A binder for this site on the Rieske domain-containing protein from Halomonadaceae has to accommodate two kinds of chemistry at once. Its strands and loops present backbone groups and acidic side chains, which need hydrogen-bond partners when buried, alongside hydrophobic side chains suited to nonpolar packing.

Target sequence: MHDAWRNYANAPQEGAIVCPSNVIQEGKSHCLEIINNDGSFPVIATRIEGAIYCYVNACPHQYLPLNYRSDSIISSDGSRLLCSAHGAAFDIKTGNCLTGAFDKLDAIPVFEDQEGNVCIG

Starting nanobody (VHH) sequence: EVQLVESGGGLVQPGGSLTLSCAASGFWSSFSAVAWYRQAPGKKRELVAGVQSLGFAIYMDSVKGRFTISRDNAKNSVYLQMNSLRAEDTAVYYCAAGEYSSFGANYWGQGTLVTVSS

This is the structural model for those sequences.
């Protein structure tokens, strides 16, 4: 489901600012929060080949964050996000689970605005 | 378990300044987001300012340039410097923190009252 991120508690509105674009370094994943009037919403943002891929920070099995046991959640070749709790791997560009029968990560569409921010939408 | 205690509220004249402090007890990661919210009588709670776990700050439009949020991880504290205060800033101010694993759940302080009145 392409809009599954909307079904989470405290899901942000379209246009919400995730972070400044320059915070997300090439080849690295960043666990951070979108802060809104009802609290925070956990996300993972990763930059690969200049493009930003954003997902809800919840592994589909038990909805634990991917960095539950470790912040080291990107594979050495930069192609996969790794769930530190259960060892599942997900394709960074698609969110598809590569190592088990789990559903894919819940993608969040993002764009960069004219002020250099990464925004939902 | 994290507990949050706000301080620094009080009565101040328009144009004045106050510094709010929020101290956290218990174990809290430096990676969790921390924010200040406010609620005026008869109104819904609104986000004032926040510092995400990566360290950048966000502000509601009406406080940009007047308020500054800052975080001291060594003291497990967050501060809100409020300058050029206006009557519309009168509210109970709440400190809140979120863990990475919190989906819409946050830890909240009990609040500190700020009154801006001549």
């Amino acid at each position: 489901m392409h809009d599954a991120w909307r079904n989470y508690a405290n899901a942000p509105q379209e246009g919400a600012i995730v972070c400044p674009s320059n915070v997300i370094q090439e080849g690295k994943s960043h666990c951070l929060e979108i802060i809104n009037n009802d609290g925070s919403f956990p996300v993972i943002a990763t930059r690969i080949e200049g493009a930003i891929y954003c997902y809800v920070n919840a592994c589909p099995h038990q909805y634990l964050p991917l960095n539950y046991r470790s912040d080291s959640i990107i594979s050495s070749d930069g192609s996969r996000l790794l769930c530190s709790a259960h060892g599942a791997a997900f394709d960074i560009k698609t969110g598809n689970c590569l190592t088990g029968a789990f559903d894919k990560l819940d993608a969040i569409p993002v764009f960069e605005d004219q002020e250099g921010n990464v925004c939902i939408g | 378990e994290v507990q949050l205690v706000e301080s620094g509220g009080g009565l101040v004249q328009p144009g004045g300044s106050l510094t709010l402090s929020c101290a956290a007890s218990g174990f809290w990661s430096s990676f969790s987001a921390v924010a200040w919210y406010r609620q005026a009588p008869g109104k819904k709670r609104e986000l004032v300012a926040g510092v995400q776990s990566l360290g950048f700050a966000i502000y509601m439009d009406s406080v940009k340039g007047r308020f500054t949020i800052s975080r001291d991880n060594a003291k497990n504290s967050v501060y809100l410097q409020m300058n050029s205060l206006r009557a519309e800033d009168t509210a109970v101010y709440y400190c809140a923190a979120g863990e990475y694993s919190s989906f819409g759940a946050n830890y909240w302080g009990q609040g500190t009252l700020v009154t801006v009145s001549s």

All structures and effects on binding described here are computed predictions, not measurements. Residues are numbered sequentially along each chain, without an antibody numbering scheme.

In the starting model, the binder's CDR2 lies against the target strand spanning C31 to I35, and framework residues Y37 and L47 meet the loop that follows. In CDR3, F103 rests among target Y8, F41, P42, V56 and A58. Each design is made from and compared with the current lead, initially this starting sequence.

L54V, in CDR2, comes out behind in the prediction. The leucine packs against target V23 and L32, whereas the valine variant cannot be placed reliably on the target. A shorter side chain may fail to reach this hydrophobic pair, although there are no dependable new contacts to confirm it.

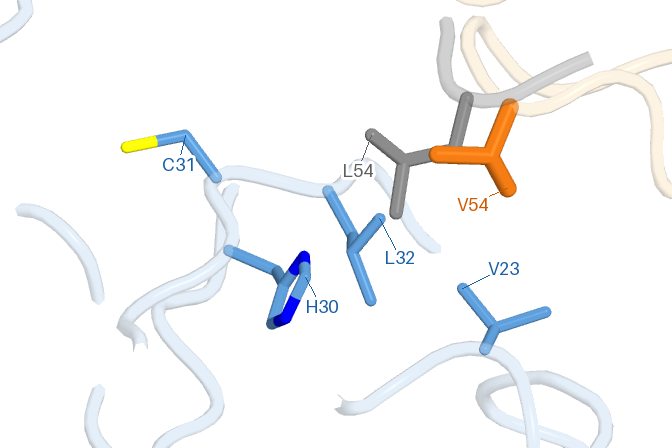
L54V near target V23, H30, C31 and L32, with the old side chain in gray, the new one in orange and target residues in blue. The close-ups each come from a single predicted structure, whose polar contacts are dashed; the text goes by what most predictions agree on, which may be fewer bonds.

With Q52N, also in CDR2, predicted affinity rises, and the design becomes the current lead. Glutamine hydrogen-bonds to the backbone of target V18 and E33 and touches I35, while asparagine simply packs against E33. The contacts alone do not explain the gain, but the shorter amide may fit more easily against the strand.

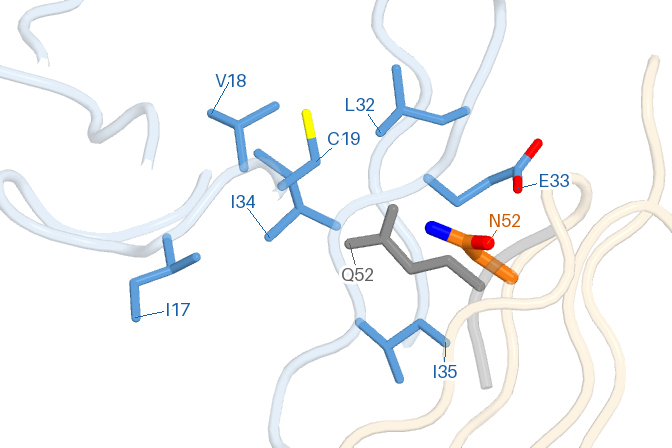
Q52N with target V18, E33, I35 and their neighbors.

Y100F, in CDR3, leaves predicted affinity about the same. In the current lead the tyrosine only grazes target P65 and N67, and phenylalanine settles against P65. The hydroxyl appears to contribute little in this pose, and the edit is not kept.

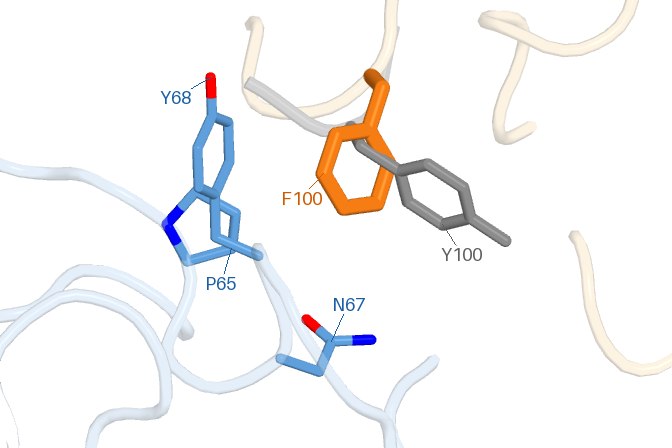
Y100F beside target P65, N67 and Y68.

The CDR3 edit A105F is computed to be favorable and is carried forward. Alanine has no steady contact, whereas the phenyl ring lies against target I35, G39 and S40, plausibly covering surface that a methyl group cannot reach. Elsewhere, binder N52 gains a hydrogen bond to the backbone of target E33, binder Y100 gains one to target D71, and binder F56 meets target C19.

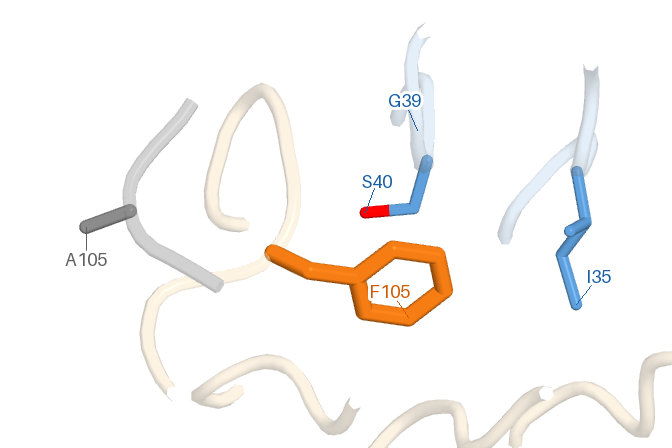
A105F near target I35, G39 and S40, with the old binder laid onto the new pose.

N52M/S102Y, spanning CDR2 and CDR3, comes out far behind in the prediction. Methionine packs against target E33 and I35 but loses asparagine's hydrogen bond to the E33 backbone. Tyrosine at 102 finds no steady partner, and the backbone bond from that position to target S40 disappears. Either edit could be responsible for the decline.

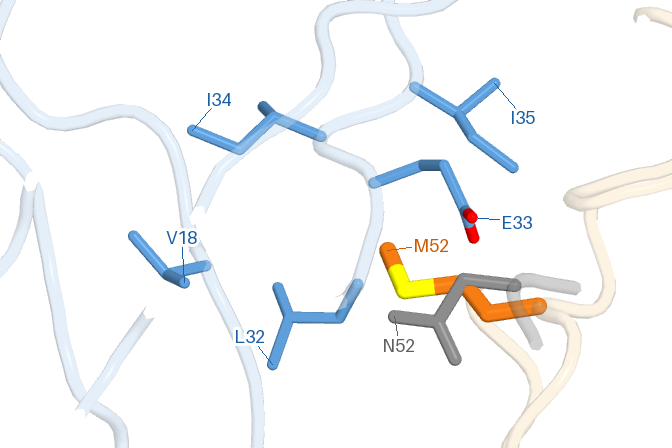
N52M with target V18, L32, E33 and I35.

S102N/F105L, both in CDR3, is computed to be roughly neutral and is not retained. Position 102 again loses its bond to target S40, while leucine at 105 keeps contact with target G39 and S40 but not I35. This suggests that the bond is dispensable and that a sizable aliphatic group can stand in for the ring.

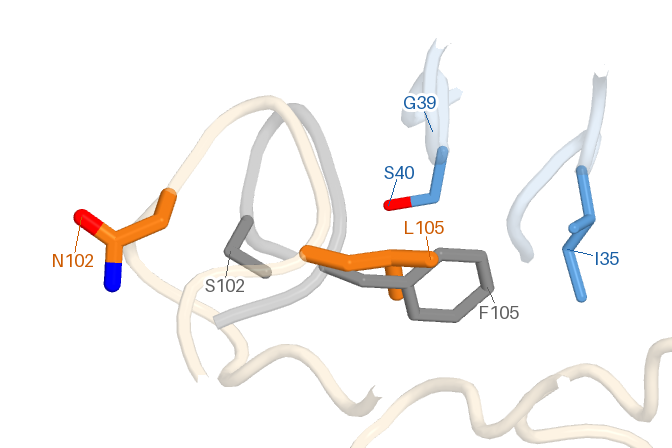
S102N/F105L with target I35, G39 and S40.

Y100R finishes about level with the current lead in the prediction, so tyrosine stays. By this stage the tyrosine hydrogen-bonds to target N67 and D71 and packs against N67. Arginine instead bonds to the N67 backbone and forms a salt bridge with D71, apparently exchanging one set of polar contacts for another of similar worth.

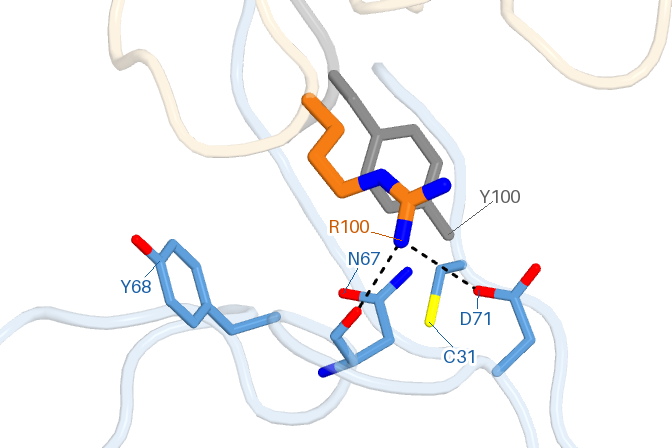
Y100R near target C31, N67, Y68 and D71.

For A33E/G104Y, in CDR1 and CDR3, predicted affinity falls sharply. In the current lead, binder A33 sits against target E33 and I35, and binder G104 pairs backbone to backbone with target S40. The variant has no reliably modelled binding position. Repulsion between the new glutamate and target E33 is a plausible cause, as is crowding by tyrosine, but the two cannot be separated.

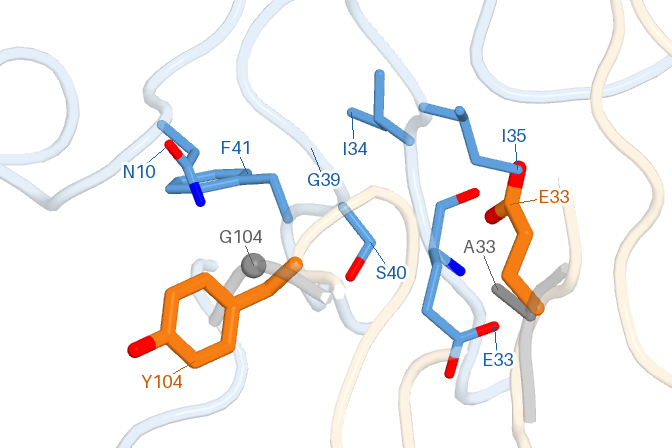
A33E/G104Y laid onto the earlier design's pose, near target N10, E33, I35 and S40.

S102A makes little difference to predicted affinity and is not adopted. The backbone bond to target S40 is lost, as are the bonds from binder S32 to target E33 and from binder Y100 to target D71. As a single edit, it supports the inference that serine is not required at 102.

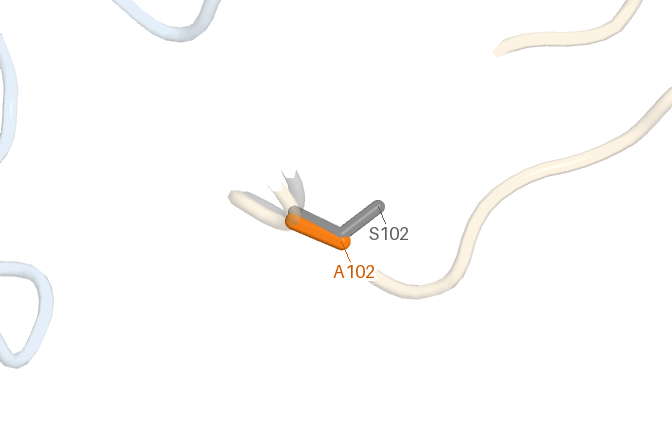
S102A, with no target residue close enough to be drawn.

Y100R/S101G, in CDR3, comes out ahead in the prediction and becomes the current lead. Arginine forms the salt bridge with target D71, bonds to the N67 backbone and also packs against N67. Glycine gives up serine's hydrogen bonds to target N57 and N67 and only brushes P42 and P65. Because Y100R alone is neutral, the gain appears to depend on S101G, at least alongside arginine. Glycine may let the loop adopt a more comfortable conformation.

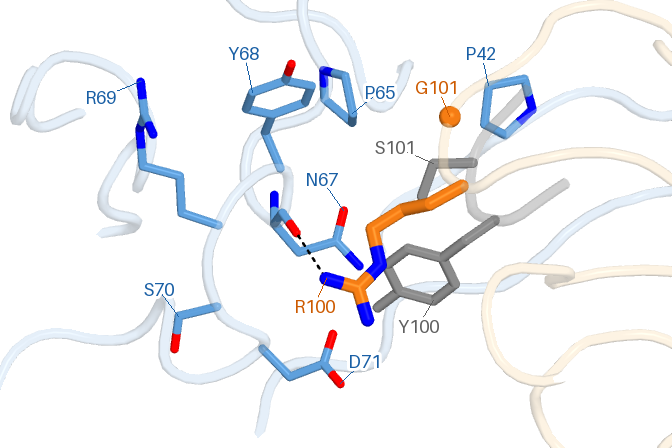
Y100R/S101G with target P42, P65, N67 and D71.

F103G, in CDR3, is computed to be strongly unfavorable. The ring packs among target Y8, A9, F41, P42 and V56, whereas glycine makes only glancing contact with N10 and S40. The backbone pairing of binder G104 with target S40 also disappears. The phenylalanine therefore seems both to fill a hydrophobic pocket and to hold the adjoining loop in place.

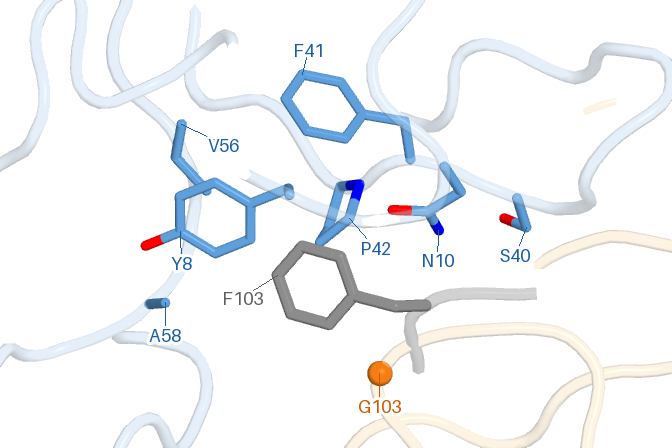
F103G among target Y8, F41, P42, V56 and A58.

With N52Y, predicted affinity falls steeply. Tyrosine packs against target E33 and I35 and bonds to the backbone of both, extending asparagine's contacts. However, neighboring binder S53 loses its hydrogen bonds to target C31 and E33. The bulky ring probably gains its own contacts at the expense of CDR2's fit along the strand.

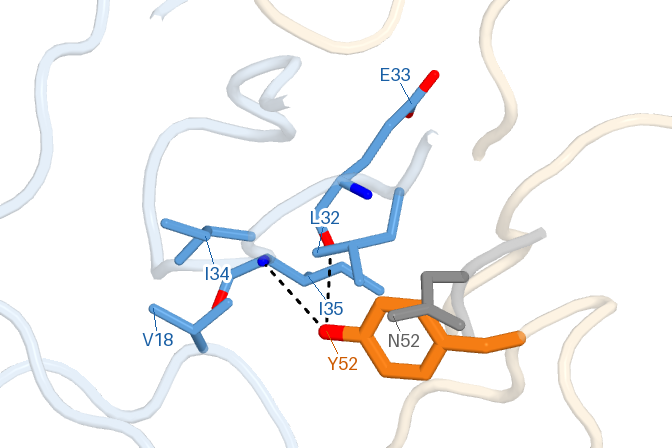
N52Y beside target V18, L32, E33 and I35.

G101A comes out behind the current lead in the prediction. Alanine packs against target P65, which glycine scarcely reaches, so the contacts do not account for the loss. With arginine at 100, both alanine and serine appear less suitable than glycine, consistent with a need for backbone freedom or minimal bulk.

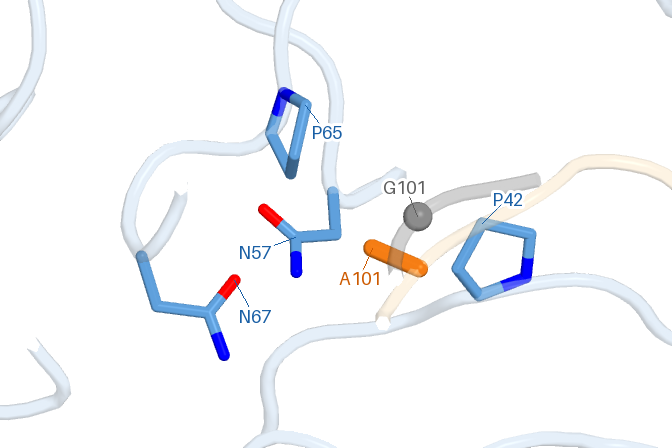
G101A near target P42, N57, P65 and N67.

N52R is computed to be highly unfavorable. Arginine bonds to the backbone of target V18 and E33 and packs against I35, much as the original glutamine does. Meanwhile, binder A33, L47 and F56 lose their packing against target I35, N37 and C19, respectively. A longer side chain at 52 again seems to disturb the surrounding interface.

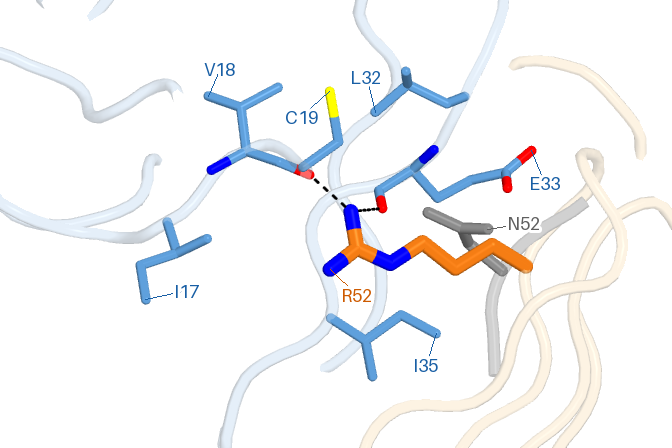
N52R with target V18, C19, E33 and I35.

Predicted affinity holds roughly steady with L54H, and leucine is retained. Histidine lies against target L32 just as leucine does. Given the earlier result with valine, sufficient reach may matter more here than strictly aliphatic character, although valine was tested in a different background.

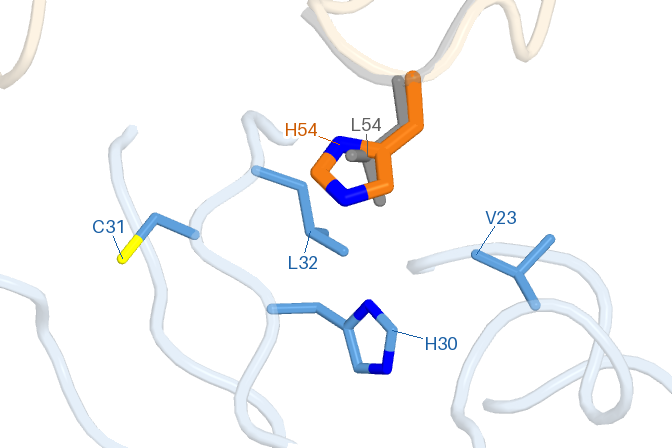
L54H beside target V23, H30, C31 and L32.

V51Y, in CDR2, is about neutral in the prediction and is not carried forward. Valine and tyrosine both make only marginal contact with target I35, so the larger ring appears to add nothing useful to the interface.

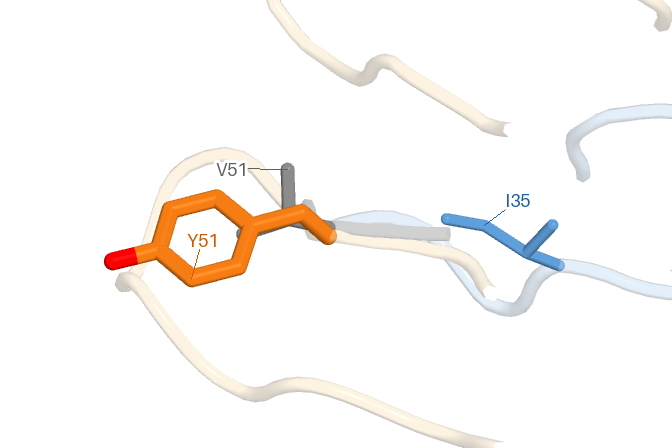
V51Y with target I35.

For S32K/S53N, in CDR1 and CDR2, predicted affinity falls. Lysine replaces serine's hydrogen bond to target E33 with a salt bridge and packing. Asparagine at 53, however, loses the bonds to target E33 and the C31 backbone, and binder G104 loses its backbone pairing with target S40. The new charge pair may not compensate for these bonds, though neither edit is tested alone.

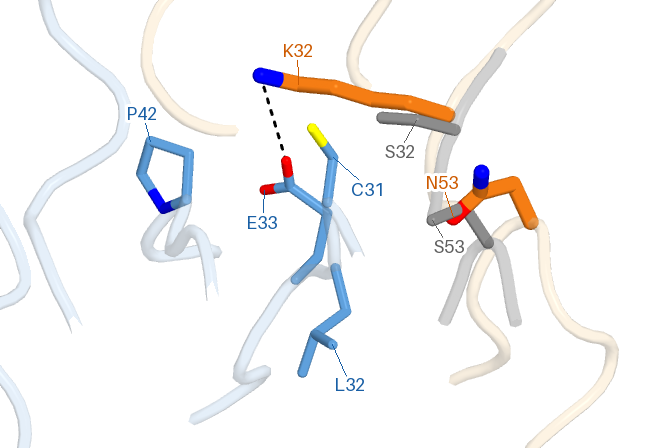
S32K/S53N near target C31, L32, E33 and P42.

G104R leaves predicted affinity essentially unchanged, and glycine stays. Arginine only skims target N10 and S40, giving up glycine's backbone bonds to S40. A new bond from the backbone of binder F103 to target N10 may offset part of that loss.

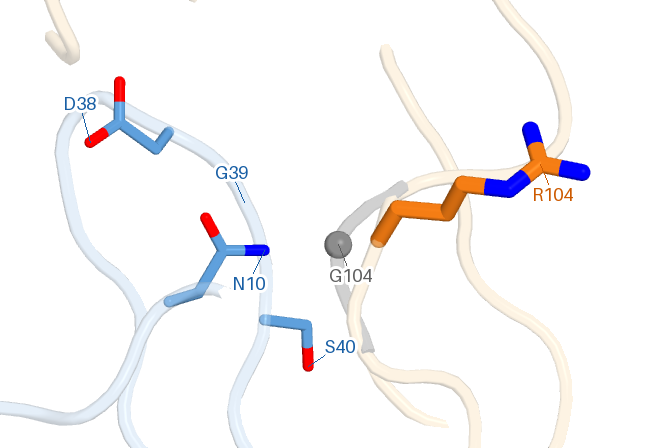
G104R beside target N10, D38, G39 and S40.

L54I/G104R comes out about even with the current lead in the prediction and is not kept. Isoleucine preserves the packing against target L32, and arginine again loses the bonds to target S40. Since G104R alone is neutral, isoleucine appears to be an adequate substitute for leucine.

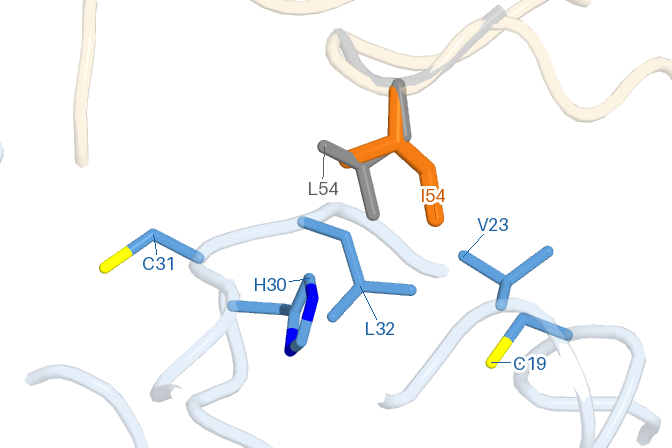
L54I near target C19, V23, H30, C31 and L32.

The best design overall is Q52N/Y100R/S101G/A105F. It comes out far ahead of the starting sequence in the prediction, and its interface is modelled with confidence.

Final sequence: EVQLVESGGGLVQPGGSLTLSCAASGFWSSFSAVAWYRQAPGKKRELVAGVNSLGFAIYMDSVKGRFTISRDNAKNSVYLQMNSLRAEDTAVYYCAAGERGSFGFNYWGQGTLVTVSS

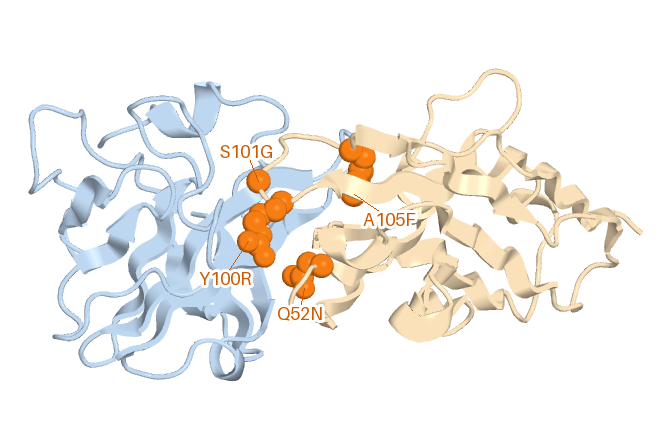
The whole final complex, with the target in pale blue, the binder in pale orange and side chains that differ from the start as orange spheres.

The predictions favor a binder that combines hydrophobic packing from CDR3 with compact polar side chains in CDR2. Binder F103 supplies an aromatic anchor for the pocket around target Y8, F41, P42 and V56, and a large hydrophobic residue at binder position 105 covers target G39 and S40. Along the target strand, binder N52 and S53 provide short hydrogen-bonding groups for target E33 and C31, while leucine, isoleucine or histidine at binder position 54 reaches target L32. Binder R100 pairs with target D71 and is favored together with G101. Binder Y37, L47, F56 and I58 complete the modelled interface, but their preferences are untested.

The predictions disfavor removing the ring at binder position 103, lengthening the side chain at 52, shortening 54 to valine or adding a side chain at 101. Paired edits also suggest caution about an acid at 33 or a replacement for S53. Binder positions 51, 102 and 104 accept some substitutions without predicted benefit, although tyrosine at 102 or 104 appears only in strongly unfavorable pairs. Across this site, an added contact seems to help only when it preserves the fit of the neighboring residues.